# Editing a nanobody against an XRE family transcriptional regulator

This nanobody covers a mostly helical face of a bacterial XRE family transcriptional regulator, where a tryptophan and several aliphatic side chains form a hydrophobic patch bordered by charged residues.

Target: MSVSYKKLWIHLIEKNMKRTDLIKLTGITSNTLANMGKDEYISMKNLERICKAMNLTPSDILEFVED

Starting nanobody: QVQLVESGGGSVQAGGSLRLSCAASGNIKYINFMGWFRQAPGKEREGVAALDTRNGNTYYADSVKGRFTVSLDNAKNTVYLQMNSLKPEDTALYYCAALELRPGKDSSDYDWSFYWGQGTQVTVSA

Predicted starting complex, target first:
Amino acid sequence: MSVSYKKLWIHLIEKNMKRTDLIKLTGITSNTLANMGKDEYISMKNLERICKAMNLTPSDILEFVED
Amino acid sequence: QVQLVESGGGSVQAGGSLRLSCAASGNIKYINFMGWFRQAPGKEREGVAALDTRNGNTYYADSVKGRFTVSLDNAKNTVYLQMNSLKPEDTALYYCAALELRPGKDSSDYDWSFYWGQGTQVTVSA
């Protein structure tokens, strides 16, 4: 079982949202973003920050995938 | 540094098929996602189908599931969109897009870049 953030990346592409725009909007760190790009887990606090700032639910951001 | 070249657009009657191609060139080592996005007149751009180049996982918008198939030819660095059972609602300008995630200059950072093709028109007549 692993995590995928592909839904978030699609949202960012749709909105032509740059990396710096996402950091400014959500308050997450560049390191957190790098971890998400590697499909690594993030804290629930960071997930909440993204959800609140982007008006998205957790299911809009991530899904768990079979290995 | 990455170039995307689309082809395959055109006009077709409802129920028909088209296959879009997007060839990637340049420094593509760090491209994590490639996919297809579309924008119809008066609407926001929306994701249609995408593929994670690292593990092959795919995404499809609900409106195209079962009709469209995204695939990647690693040897040609080309992503395809096979569009079957086309409907007038599929009429749009279709863009190929790629997401690059590359290690930053600092050991803990990654750089993010989006690359877009020029777009190719798909028109489906009733």

All structures and binding effects here come from computation, not measurement. Numbering runs sequentially along each chain, and residues are the nanobody's unless labelled as target.

## Mutant 1

A50K/N55G/A97M/S108H replaces A50, which sits against target I10, along with three residues making little or no contact. The predicted effect is unfavorable relative to the start. No reliable pose emerges, but lysine may fit poorly beside a hydrophobic isoleucine.

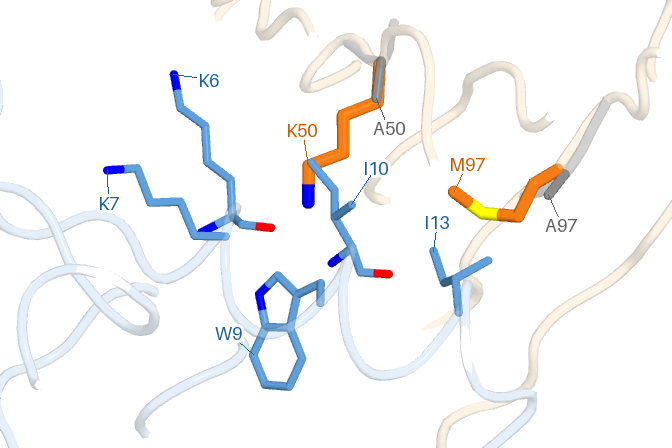
A50K and A97M overlaid on the earlier pose near target I10 and I13, with old side chains gray, new ones orange and target residues blue. Each close-up shows one of several predicted models, with close polar atoms joined by dashes; the text goes by what most predictions agree on, which may be fewer bonds.

## Mutant 2

L99I/L101Y/P103A/D111E edits CDR3, where L99 touches target W9 and D111 forms a salt bridge with target R19. Afterward, the binder is expected to lose affinity. Its placement is uncertain, leaving the cause open.

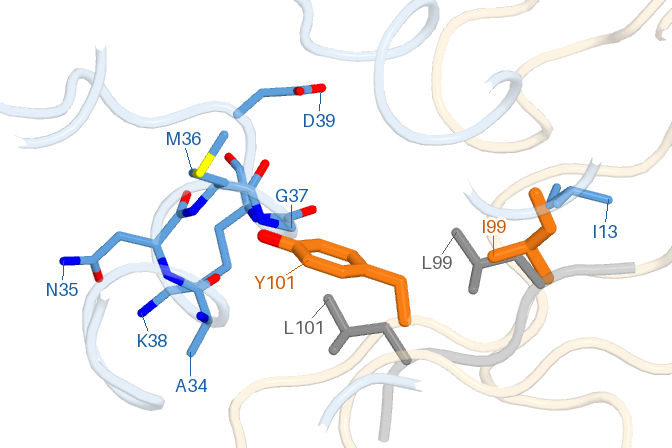
L101Y and L99I on the earlier pose, with target I13 and G37.

## Mutant 3

N55Y/Y59R/L99V/D109E alters Y59, L99 and D109, which meet target I10, W9 and R19 respectively. Modelled binding seems weaker than for the running best. There is no dependable pose, though arginine may cover target I10 less well than an aromatic ring.

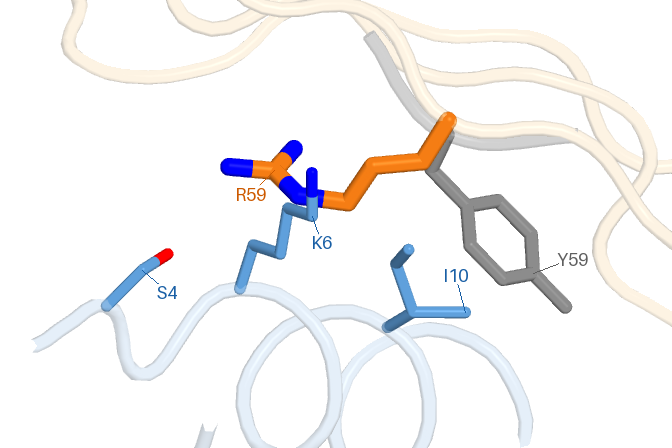
Y59R on the earlier pose, beside target K6 and I10.

## Mutant 4

R54N/L101N/S108T/D111H replaces R54 and D111, the salt-bridge partners of target D39 and R19. The prediction is unfavorable. Losing both charge pairs could be responsible, but the geometry is unresolved.

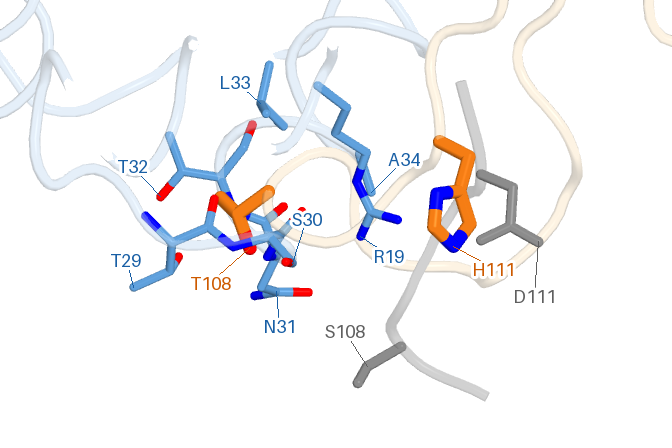
S108T and D111H on the earlier pose, near target R19 and N31.

## Mutant 5

In F33Y/N55D/D111N/F114I, the outgoing F33 touches target K6 and W9, and F114 touches target L12 and I13. These edits bring a predicted loss in affinity. With no settled pose, the ring changes and charge changes all remain suspects.

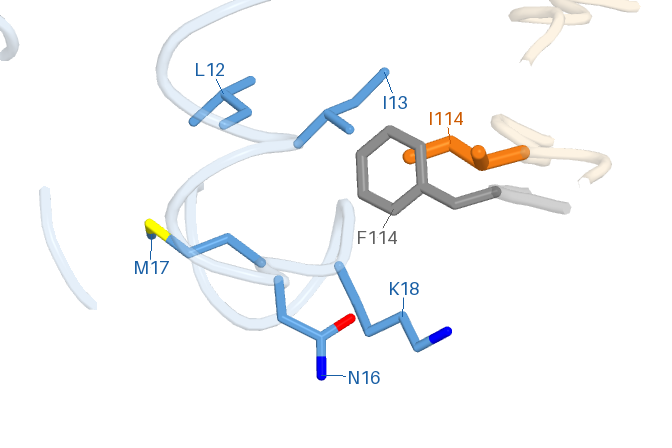
F114I beside target L12 and I13.

## Mutant 6

F33W/L99I/D111Y/F114Y revisits residues facing target W9, I13 and R19. Computed binding seems about level with the running best, which is still the start. The pose is unreliable, but the tie suggests that D111 is replaceable in this combination.

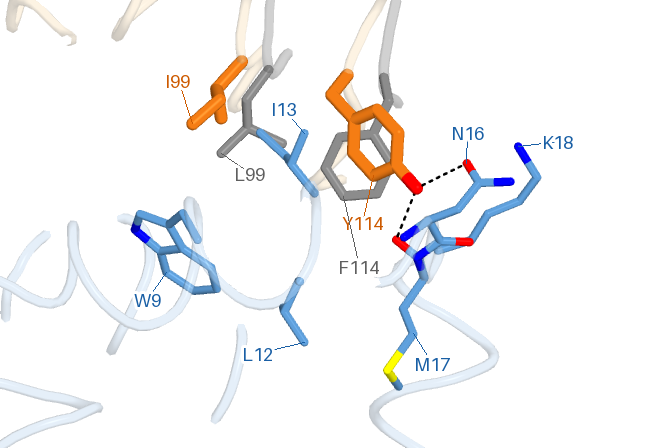
F114Y and L99I with target W9, L12 and I13.

## Mutant 7

I28T/F33I/P103A/S108Q changes one substantial contact, that of CDR1's F33 with target K6 and W9, while S108 only grazes target N31. The predicted effect is favorable, and all four edits carry forward.

I33 keeps both partners and adds target I13, and framework F37 picks up target I10. D52 no longer sits near the like-charged target D39, although R54 loses its bonds to target G37 and D39. Isoleucine may seat the helix better, but its effect is not isolated.

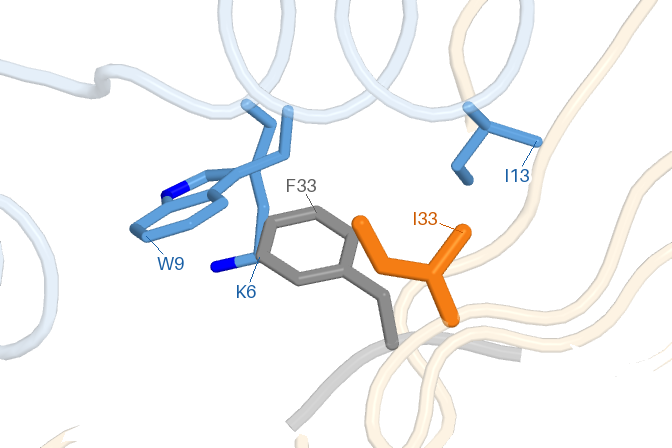
F33I among target K6, W9 and I13.

## Mutant 8

D52I/L99M/R102F/G104A replaces D52, now salt-bridged to target K6, and L99, now against target W9 and I13. After these edits, the binder is predicted to gain affinity, making this the running best.

I52 still touches target K6, M99 keeps leucine's partners, and positions 102 and 104 remain without steady contacts. T58 gains a backbone hydrogen bond to target K6, and D111 reaches target K18 and the backbone of target R19, while A50 and Y110 lose some packing. A small resettling of the interface may outweigh the lost salt bridge.

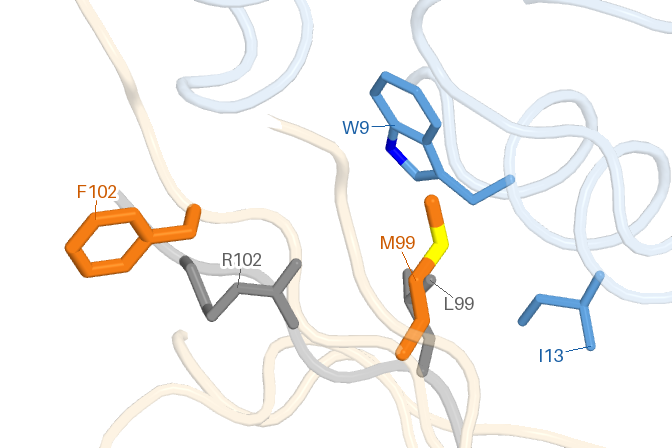
L99M and R102F, shown with target W9 and I13.

## Mutant 9

N57Y/Y59V/A104L/F114W shrinks Y59, which lies on target K7 and I10, and enlarges F114, which nestles among target L12, I13, N16 and M17. Predicted binding is far weaker than for the running best. Lost coverage and crowding are plausible causes, though no trustworthy pose confirms either.

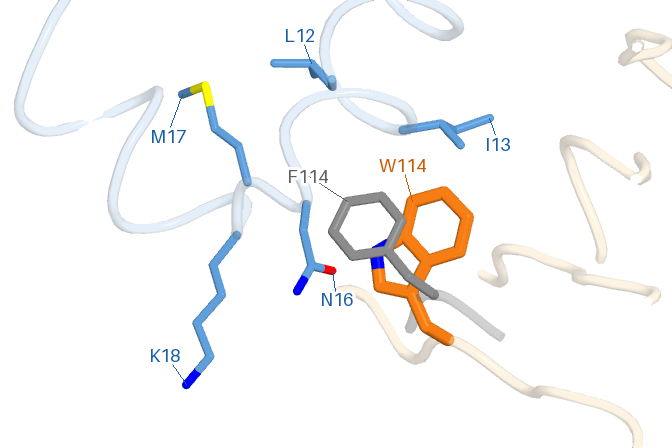
F114W among target L12, I13, N16 and M17.

## Mutant 10

I33R/L101I/Y110F/F114L edits two neighbors of target W9 (I33 and L101), Y110 beside target R19, and F114. The computed effect is strongly unfavorable. The binder cannot be placed with confidence, but arginine at 33 would probably bring charge into the hydrophobic patch.

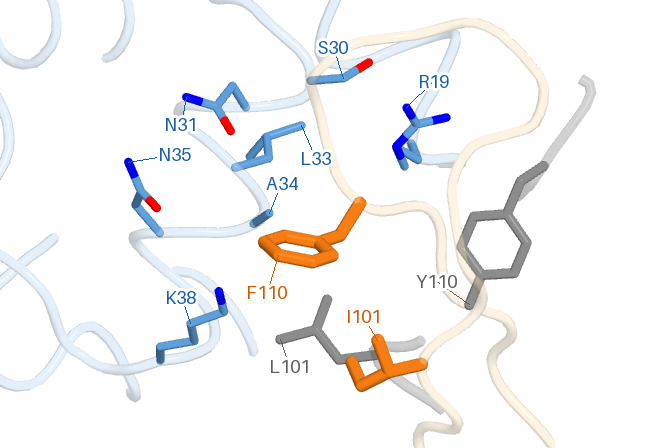
Y110F and L101I on the earlier pose, near target R19 and A34.

## Mutant 11

M99L/Q108S restores two starting residues. M99 touches target W9 and I13, while Q108 has no steady partner. The binder is expected to roughly match the running best in affinity, so neither edit is kept.

L99 touches only target I13, S108 makes a backbone hydrogen bond to target R19, and W112 loses its bond to the backbone of target M17. These shifts may cancel, and methionine at 99 does not appear essential.

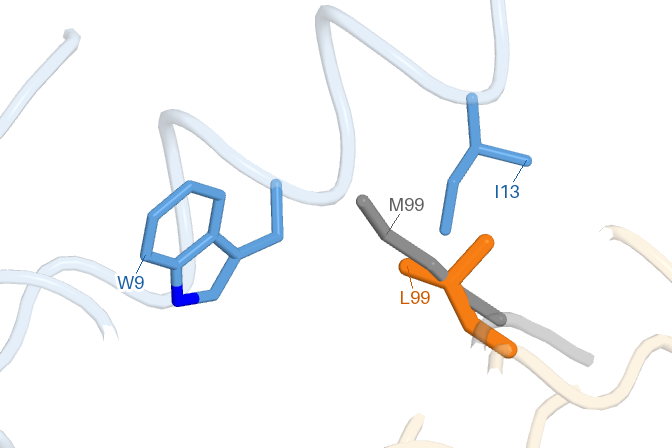
M99L beside target W9 and I13.

## Mutant 12

I52P/N57G edits CDR2, where I52 rests on target K6 and N57 makes no lasting contact. Modelled binding seems weaker than for the running best.

G57 gains a backbone hydrogen bond to target K6, but P52 disengages and I33 loses target I13. Proline may reshape the loop at a cost the new bond cannot repay.

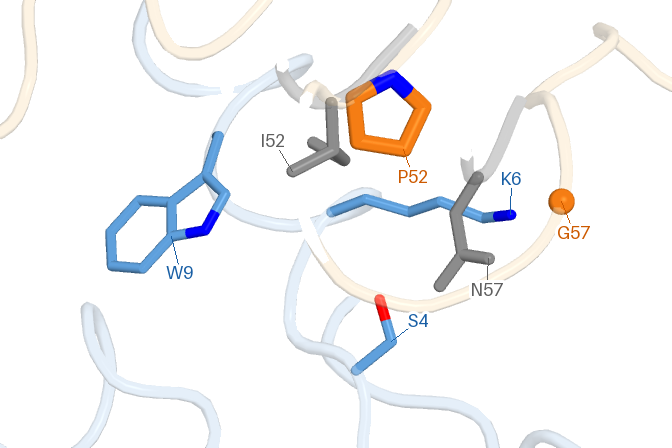
I52P and N57G near target K6 and W9.

## Mutant 13

N57S/L101M replaces the unengaged N57 along with L101, which contacts target W9 and G37. The prediction is favorable, and both edits join the running best.

S57 hydrogen-bonds to target K6, and M101 retains only target W9. W116 gains a hydrogen bond to target N16 as W112 loses one to target M17. Serine's small hydroxyl side chain may suit the lysine, though either edit could contribute.

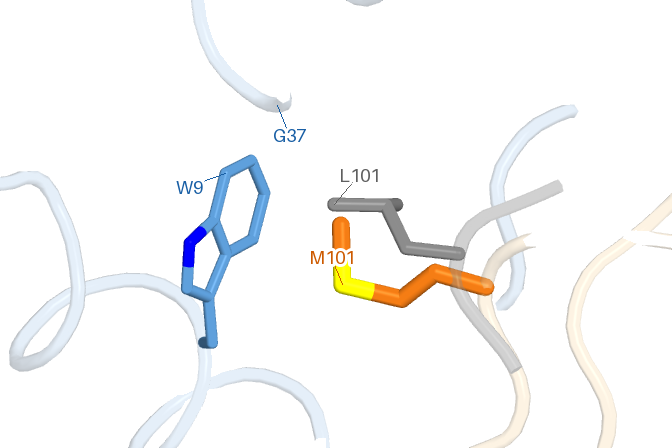
L101M with target W9 and G37.

## Mutant 14

K29R/N32R changes two CDR1 residues with no steady target contact. Predicted affinity stays about level, and the running best stands.

Neither arginine engages the target. Elsewhere, gains such as a salt bridge from D109 to target R19 may offset lost packing against target K7, K18 and R19.

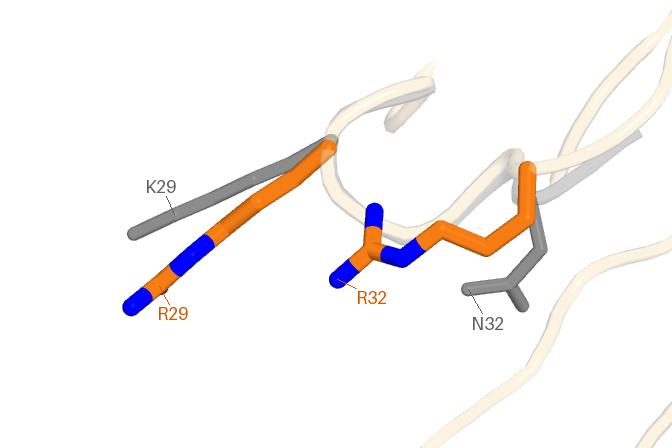
K29R and N32R, with no target residue close enough to draw.

## Mutant 15

R54H/T58S/Y59V/D111S edits four contacting residues. R54 again pairs with target D39, T58 bonds to target K6, Y59 covers target K7 and I10, and D111 engages target K18, R19 and T20. Computed binding seems far weaker than for the running best. No clear pose results, perhaps because CDR2 and CDR3 lose their hold together.

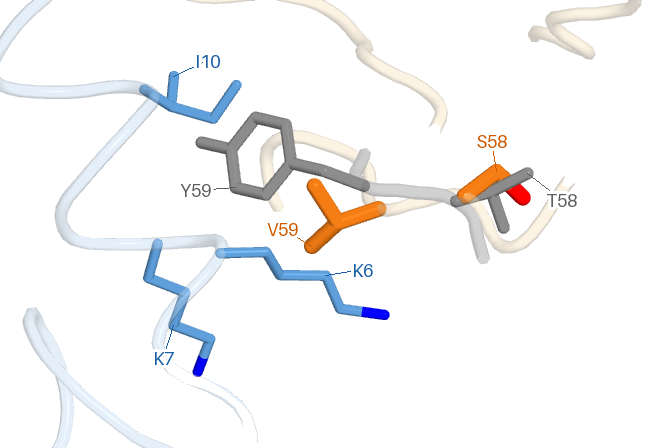
Y59V and T58S on the earlier pose, with target K6, K7 and I10.

## Mutant 16

I33S/F114Y puts hydroxyls at two hydrophobic contacts: I33 on target W9 and I13, and F114 on target L12, I13 and the following loop. The predicted effect is strongly unfavorable. The pose is uncertain, but burying polar groups may be costly. Mutant 6 carries F114Y and ties, which points tentatively to I33S, although the backgrounds differ.

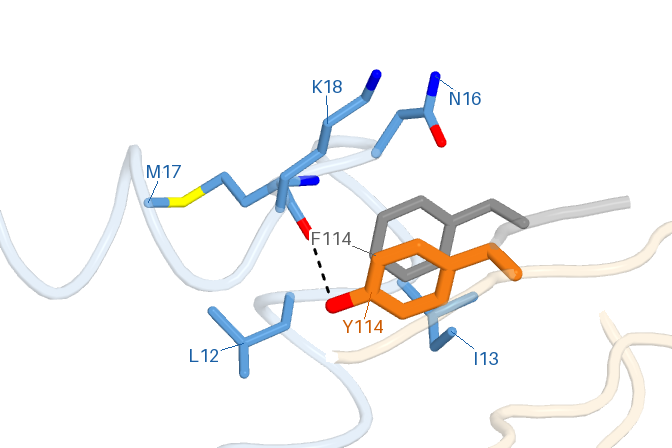
F114Y beside target L12, I13 and M17.

## Mutant 17

I33L/R54A/S57G/D111N changes the partners of target W9, D39, K6 and T20, respectively. Afterward, the binder shows a large predicted loss in affinity.

L33 touches target I10 and I13 but not target W9, which W112 also loses. A54 and G57 make no steady contact, and N111 touches target R19 without aspartate's hydrogen bonds. Removing several polar anchors together likely explains much of the drop.

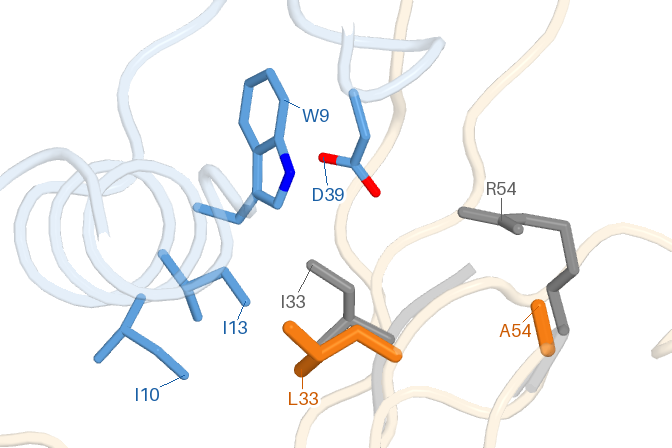
I33L and R54A with target W9, I10, I13 and D39.

## Mutant 18

R54D/S57G/Y59R/D111S replaces residues contacting target D39, K6, I10 and R19, respectively. Modelled binding seems far weaker than for the running best. No convincing pose is available, but D54 could repel target D39, compounding the other changes.

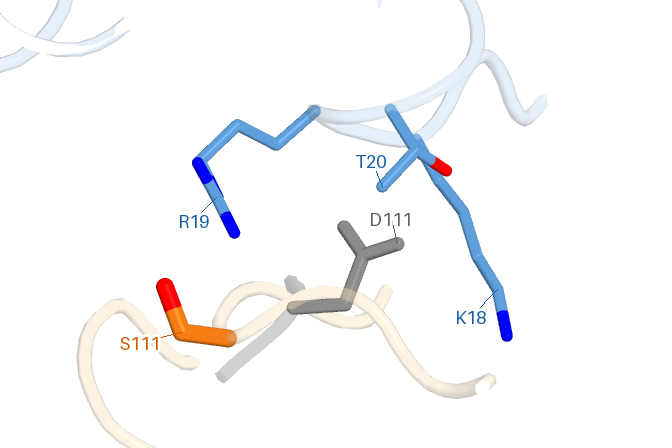
D111S on the earlier pose, beside target K18, R19 and T20.

## What this target wants

The overall best is mutant 13, which carries I28T/F33I/D52I/N57S/L99M/L101M/R102F/P103A/G104A/S108Q. It is predicted to bind far better than the start, with moderate confidence in the interface.

Final nanobody: QVQLVESGGGSVQAGGSLRLSCAASGNTKYINIMGWFRQAPGKEREGVAALITRNGSTYYADSVKGRFTVSLDNAKNTVYLQMNSLKPEDTALYYCAAMEMFAAKDSQDYDWSFYWGQGTQVTVSA

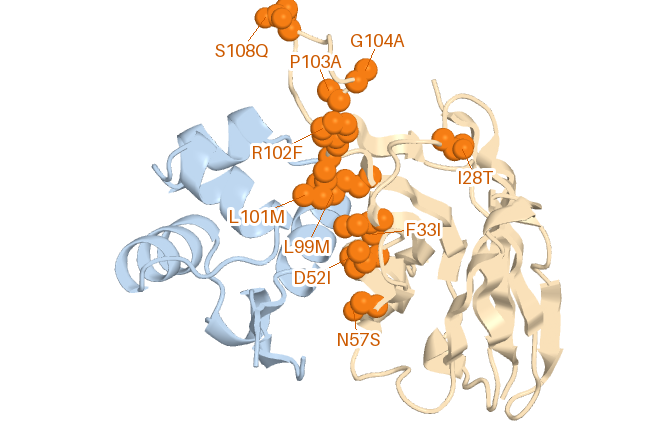
The final complex, with the target pale blue, the binder pale orange and side chains that differ from the start as orange spheres.

The predictions favor a hydrophobic center over target W9, I10, L12 and I13. That means isoleucine at 33, nonpolar side chains such as methionine at 99 and 101, and the aromatic rings of F37, Y59, W112, F114 and W116. Of these, F37 and the two tryptophans are never edited, so their role rests on modelled contacts alone.

Around the rim, the predictions favor polar partners: S57 and the T58 backbone for target K6, a positive R54 for target D39, and D111 hydrogen-bonding to target R19 and T20.

Because the edits come in groups, individual blame is tentative. Still, the predictions argue against serine or arginine at 33, removing the ring at 59 or 114, proline at 52, and stripping several polar rim contacts at once.